# Tuning a minibinder against a ribonuclease P protein

The target is the protein component of ribonuclease P from Prevotellaceae: MVEKPSNSFPKQERICSKKLMDRLFNGRESHAMSAYPIRVIYRFETQEGGDDELPKAQVLMSVPKKCFKRAVKRNRVKRQMREAYRCNRHLLTAQVPENKSVLIAFVWLDAALYPTKEVAEKMKNLLQRISEKL

The starting design is a 79-residue minibinder: MKEKLLVIKYKNYEFVMIPPPNFDFDMKNGVLISKSKKTGKIVEEIPVELLKKQGLKVSLAEDDEEVDKAFEELEEEEN

Predicted structure:
């Protein structure tokens, strides 16, 4: 029996790359769900053993220009999403096994601003639902 | 030292990436770096020019004003 390396490095870039973007947005193993006005696209990845440390989650935030024409509003919403994620990410990352990680993109869907508390509630909802799929 | 955000422009999309817990992002001499807080070890280095060849434009930002400025600067690079 010939044993081959699985989930090999260095063929994957860990921070950002076209390969990461293609895996997340175009991959067959990516999943999507929504807690309006937030949509999440995510995929679970199996980490290969070795000396290299990998993060539990790699998270992207996006607010499309079609939602808000002014960059100030888009960045305000990105800030809301980032803060909501930081405050609640333990709901997901604490559940990720040592041999796995998750790639996640949170994408805003609405053309209106929302209260920060509501953004946090939607983020919590999505993080819990993602963790249930582990 | 404040957490640095990775600002990414890819095609018509604008992304901000938060560093994972126990990791910091940095950029030195045109190289994007991810460093482990636990070990102090650089876990990844990638030249910004390599990312640009792949269609990704990147920079770092520490606050919302820098995020705004970073996206403006990345759009200017397209011209």
């Amino acid at each position: 029996m010939v044993e081959k390396p699985s989930n090999s490095f260095p063929k994957q870039e860990r921070i950002c790359s076209k390969k990461l973007m293609d895996r997340l947005f175009n991959g067959r193993e990516s999943h999507a769900m929504s807690a309006y006005p937030i949509r999440v696209i995510y995929r679970f990845e199996t980490q290969e053993g070795g000396d290299d440390e990998l993060p539990k989650a790699q998270v992207l935030m996006s607010v499309p220009k079609k939602c808000f024409k002014r960059a100030v509003k888009r960045n305000r919403v990105k800030r809301q999403m980032r803060e909501a994620y930081r405050c609640n990410r333990h709901l997901l990352t604490a559940q990720v096994p040592e041999n796995k990680s998750v790639l996640i993109a949170f994408v805003w869907l609405d053309a209106a601003l929302y209260p920060t508390k509501e953004v946090a509630e939607k983020m919590k909802n999505l993080l819990q639902r993602i963790s249930e799929k582990l | 030292m404040k957490e640095k955000l990775l600002v990414i422009k890819y095609k018509n999309y604008e992304f901000v990436m938060i560093p994972p817990p126990n990791f910091d992002f940095d950029m030195k001499n045109g190289v994007l770096i991810s460093k482990s807080k636990k070990t102090g070890k650089i876990v990844e280095e990638i030249p910004v020019e390599l990312l640009k060849k792949q269609g990704l434009k990147v920079s770092l930002a520490e606050d919302d004003e820098e995020v705004d400025k970073a996206f403006e600067e990345l759009e200017e690079e397209e011209n």

The binder's second strand pairs with the target's backbone around Met61. Nearby, the target offers a hydrophobic surface, including Ile15, Cys16, Met21 and Leu60, and a basic stretch bearing Arg79, Arg82, Arg86 and Arg89. All structures and binding effects here are computed, and none is measured. Each trial alters the reference, the best design so far.

1. Do N12G and E65D help or hinder predicted binding? They help. Binder loop position 12 has no steady target contact before or after. In the second helix, Asp65 now grazes the target's Asn75 and Arg79, while neighboring Asp64 gains packing on the target's Arg82. An acid suits this basic area, but neither change can take sole credit. Both enter the reference.

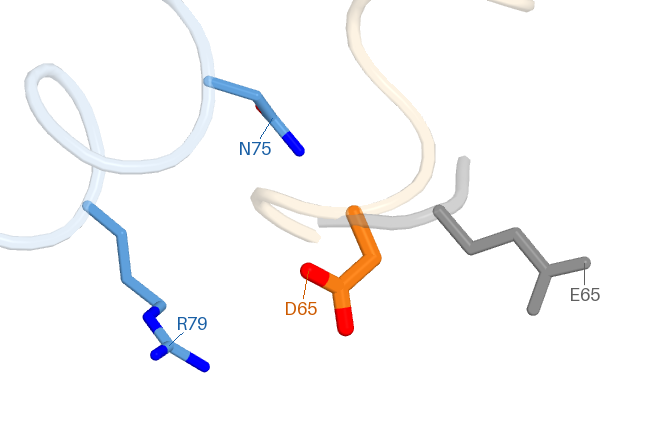
E65D beside the target's Asn75 and Arg79, with old side chains gray, new ones orange and target residues blue. In every panel, a dashed line is a polar contact in that particular model; the text counts only contacts that most of the models share.

2. Is the binder predicted to bind better with E14Y and Q54W? No, far worse. On the pairing strand, Tyr14 keeps a backbone hydrogen bond to the target's Ser62 but loses glutamate's salt bridge to Lys65. In the first helix, Trp54 lies against the target's Ser17 and Lys18 without glutamine's hydrogen bond to the Lys18 backbone. Aromatic bulk seems a poor trade for these polar links.

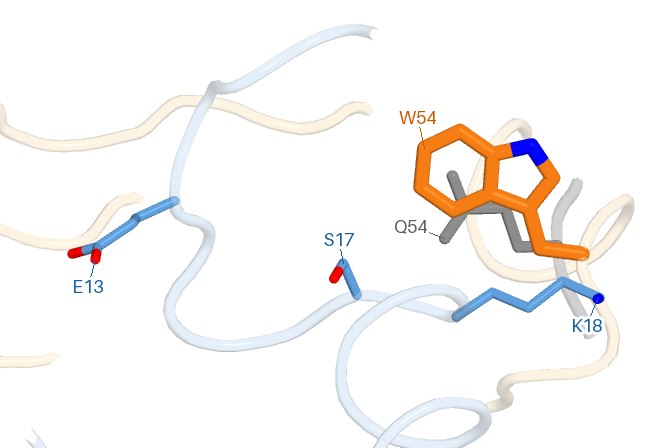
Q54W with the target's Glu13, Ser17 and Lys18.

3. In which direction do E14Q and Q54E push predicted binding? Downward. These gentler substitutions forfeit the same two links: neutral Gln14 cannot form a salt bridge with the target's Lys65, and Glu54 cannot donate a hydrogen bond to the Lys18 backbone. Either loss could be responsible.

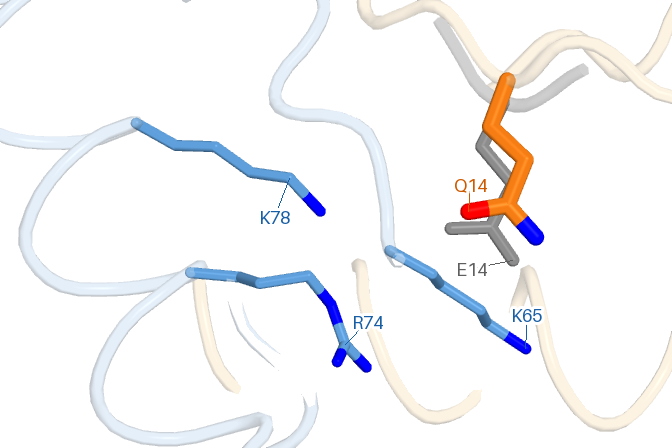
E14Q with the target's Lys65, Arg74 and Lys78.

4. What is the computed verdict on V58F? A hindrance. Val58, on the binder's sixth strand, only brushes the target's Cys16, and phenylalanine finds no steady contact. Among other shifts, binder Ile8 loses the target's Met21, so the ring may disturb neighboring packing.

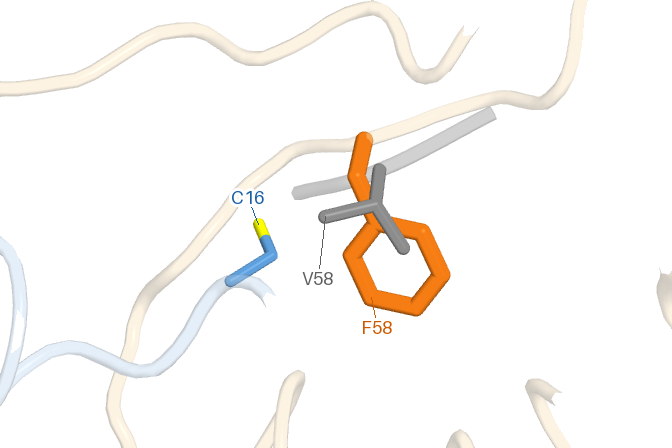
V58F near the target's Cys16.

5. Does P21E improve modelled binding? Yes. This binder loop proline rested against the target's Arg89. Glutamate keeps that contact, adds a salt bridge to it and hydrogen-bonds to the target's Thr93, so complementary charge plausibly explains the gain. Binder Glu14 also picks up salt bridges to the target's Arg74 and Lys78. P21E joins the reference.

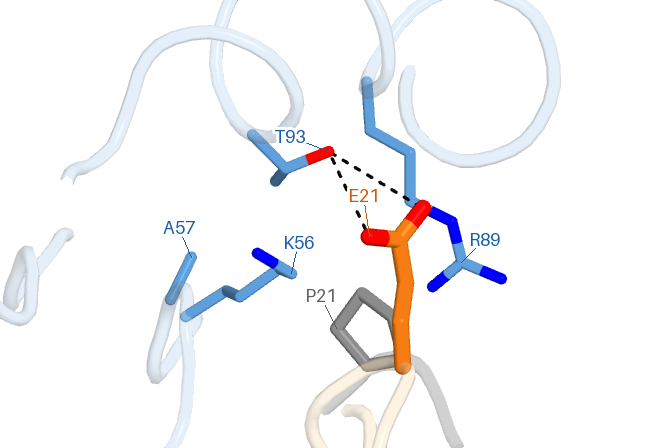
P21E with the target's Lys56, Ala57, Arg89 and Thr93.

6. Which way does predicted binding move with I8V and L56M? Down. On the binder's first strand, the shorter Val8 still touches the target's Cys16 but no longer reaches Met21. In a binder loop, Met56 exchanges the target's Lys18 for Cys16. Thinner coverage of the hydrophobic surface is a plausible cause.

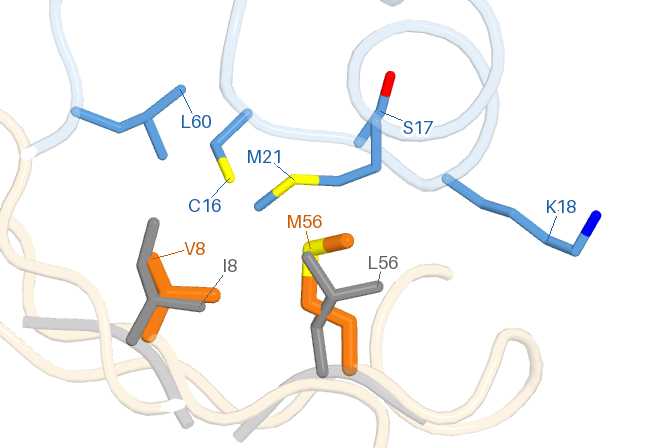
L56M and I8V with the target's Cys16, Ser17, Lys18, Met21 and Leu60.

7. Are N22F and E44L a predicted help or hindrance? A large hindrance. Binder loop residue Asn22 had hydrogen-bonded to the target's Glu53 and Leu54 backbone, and fifth-strand Glu44 to the target's backbone from Glu13 to Ile15. Neither new side chain can make such bonds. The variant cannot be placed confidently on the target, so its contacts are unknown.

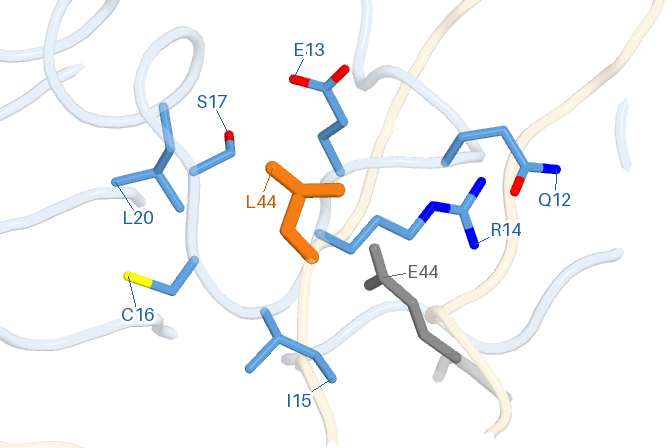
E44L laid onto the earlier design's pose, near the target's Gln12 to Ser17 and Leu20.

8. Is binding expected to improve with P20A? No, it stays about the same. In this binder loop, alanine keeps proline's contact with the target's Pro55 and loses the one with Ala57, which appears dispensable. The reference keeps proline.

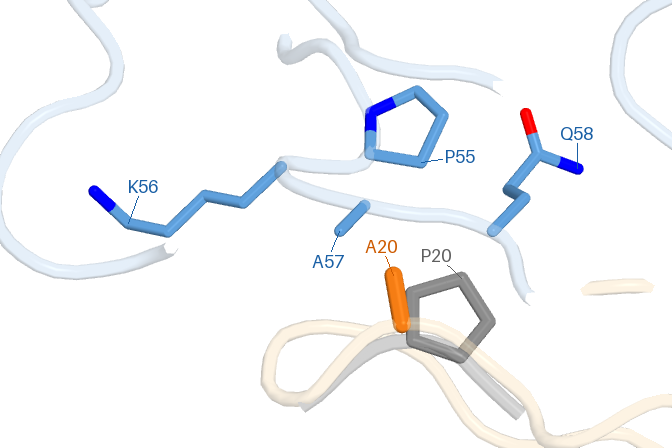
P20A with the target's Pro55, Lys56, Ala57 and Gln58.

9. Where do I33F and E75Q take modelled binding? Nowhere much. Fourth-strand position 33 skims the target's Ile15 with either side chain. In the second helix, Gln75 gives up glutamate's marginal contact with the target's Lys65. Both positions seem peripheral, and neither change is kept.

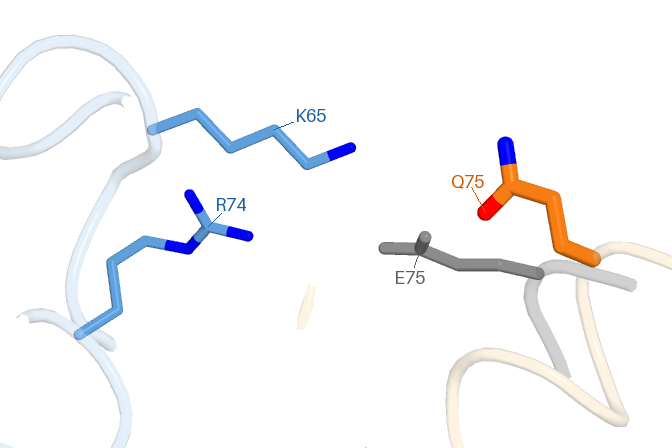
E75Q near the target's Lys65 and Arg74.

10. What is the predicted verdict on E3I and N22S? A large hindrance. Near the binder's N-terminus, isoleucine gives up Glu3's salt bridge to the target's Arg86. The shorter Ser22 loses asparagine's hydrogen bonds to the target's Glu53 and Leu54. Both variants lacking Asn22 have fared very poorly, suggesting it matters, although each carries a second change.

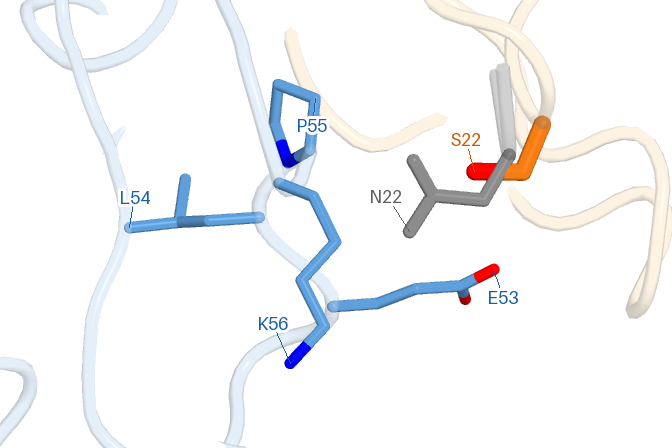
N22S with the target's Glu53, Leu54, Pro55 and Lys56.

11. Do M17V and Q54D strengthen computed binding? No, it is about the same. On the pairing strand, Val17 keeps methionine's contact with the target's Leu60 and adds Cys16. Asp54 stays against the target's Lys18 but loses the hydrogen bond, so that bond is either dispensable or compensated here. The reference stands.

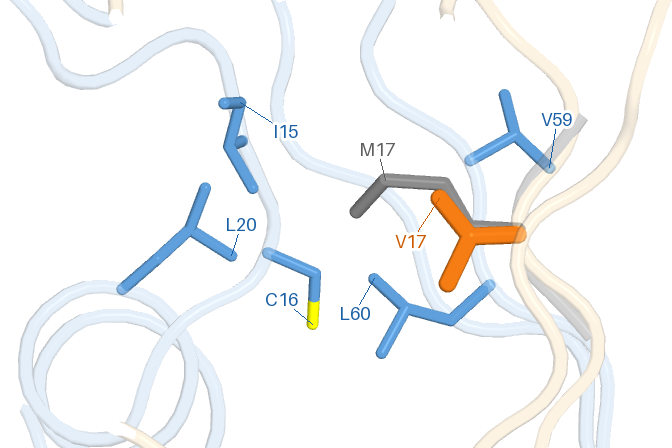
M17V with the target's Ile15, Cys16, Leu20, Val59 and Leu60.

12. In which direction do M17P and D65E push predicted binding? Sharply downward. Binder Pro17 still touches the target's Leu60, but proline lacks a backbone NH and may distort the pairing strand, which valine would suit. Restoring Glu65 also reduces the reference's salt bridge with the target's Arg79 to a glancing contact.

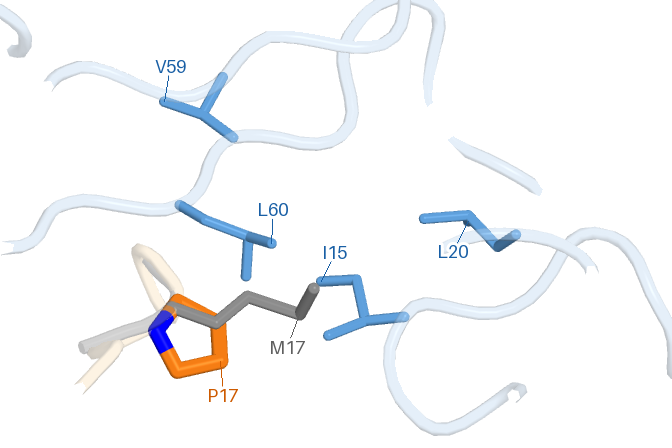
M17P with the target's Ile15, Leu20, Val59 and Leu60.

13. Do F23W and F25D help or hinder modelled binding? They hinder it greatly. On the binder's third strand, Phe23 lay across the target's Glu53, Leu54 and Pro55, while tryptophan retains only Pro55. Binder Phe25 covered the target's Ile15, which aspartate abandons. A poorly fitting ring and a charge beside a hydrophobic surface could each contribute.

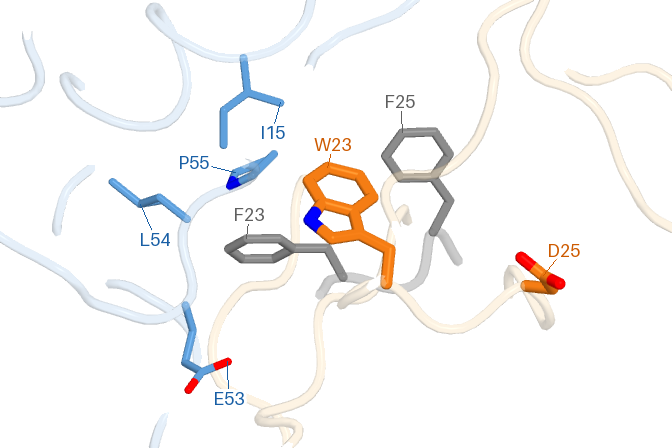
F23W and F25D with the target's Ile15, Glu53, Leu54 and Pro55.

14. Is the binder predicted to bind better with K9L and E44A? Yes. First-strand Lys9 sat near the target's Lys65, and leucine removes that like-charge pairing without making a steady contact. Ala44 sheds glutamate's hydrogen bonds yet still packs against the target's Arg14 and Ile15, and binder Val43 gains a backbone hydrogen bond to Arg14. Less repulsion, a closer backbone fit or both may explain the gain. Both changes enter the reference.

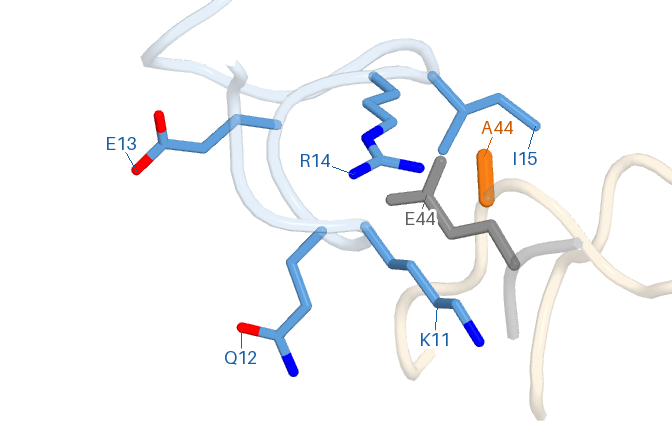
E44A with the target's Lys11, Gln12, Glu13, Arg14 and Ile15.

15. Which way do P19G and A44W move computed binding? Down. Binder loop position 19 only grazes the target's Arg89 either way, though glycine may loosen the loop. Trp44 adds contact with the target's Lys11, but binder Val43 and Glu45 lose backbone hydrogen bonds to the target's Arg14 and Lys11, respectively. The large ring may hold the backbones apart.

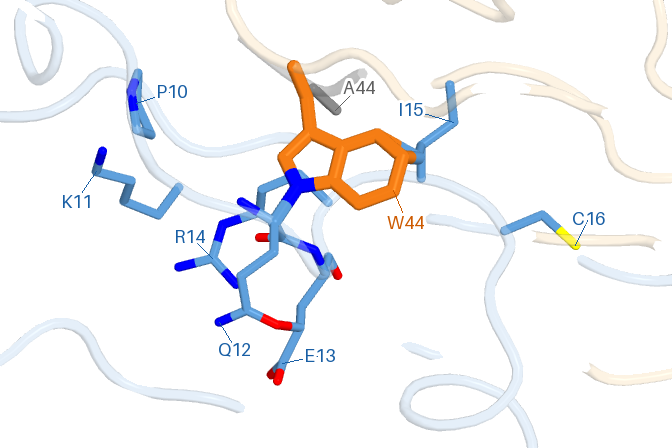
A44W beside the target's stretch from Pro10 to Cys16.

16. What is the predicted verdict on E45S and L56I? Neither help nor hindrance. On the fifth strand, Ser45 loses Glu45's backbone pairing with the target's Lys11 and Gln12. Binder Ile56 trades the target's Met21 for Cys16. The contacts don't explain why these losses cost so little, and the reference stands.

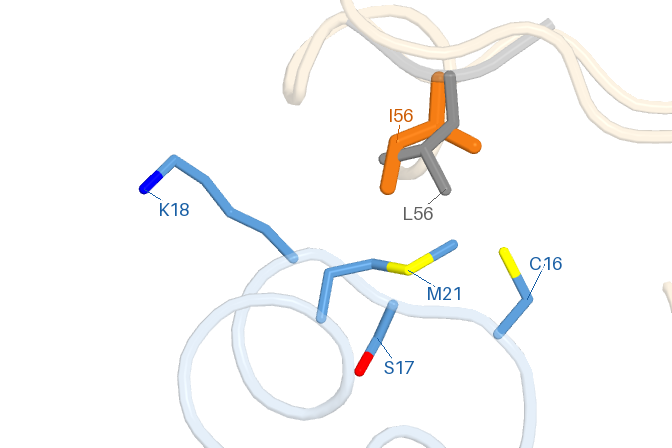
L56I with the target's Cys16, Ser17, Lys18 and Met21.

The best design comes from trial 14. It carries K9L, N12G, P21E, E44A and E65D, has a confidently modelled interface, and is predicted to bind far better than the start: MKEKLLVILYKGYEFVMIPPENFDFDMKNGVLISKSKKTGKIVAEIPVELLKKQGLKVSLAEDDDEVDKAFEELEEEEN

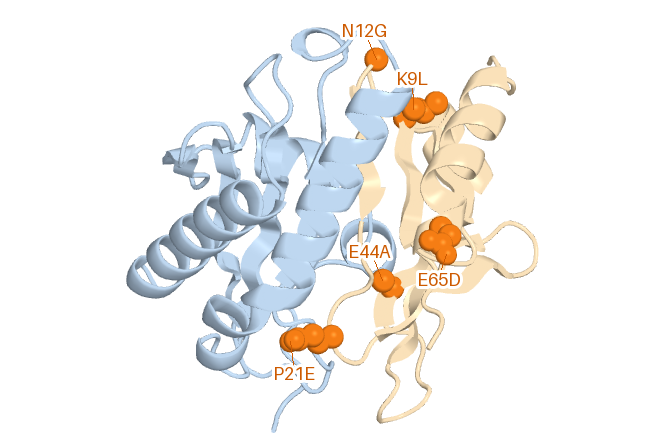
The final complex, with the target pale blue, the binder pale orange and side chains that differ from the start as orange spheres.

So what does this target want? The predictions favor an intact pairing strand around binder Val16, with hydrophobic side chains nearby. Binder Ile8, Phe15 and Leu56 cover the target's Met21, Phe25 meets the target's Ile15, and Phe23 rests on its Pro55. Methionine or valine appears to suit binder position 17.

Against the target's basic residues, the predictions favor acids. Binder Glu21 facing Arg89 is the only improvement isolated by a single change. Binder Glu3 and Asp64 meet the target's Arg86, Glu14 meets Arg74 and Lys78, and Asp68 meets Arg79. Asparagine at binder position 22 and a small residue at 44 also look preferable.

On the binder, the predictions argue against phenylalanine at 58 and, less certainly because the changes came in pairs, against proline at 17, aspartate at 25, bulky side chains at 44 and a positive charge at 9.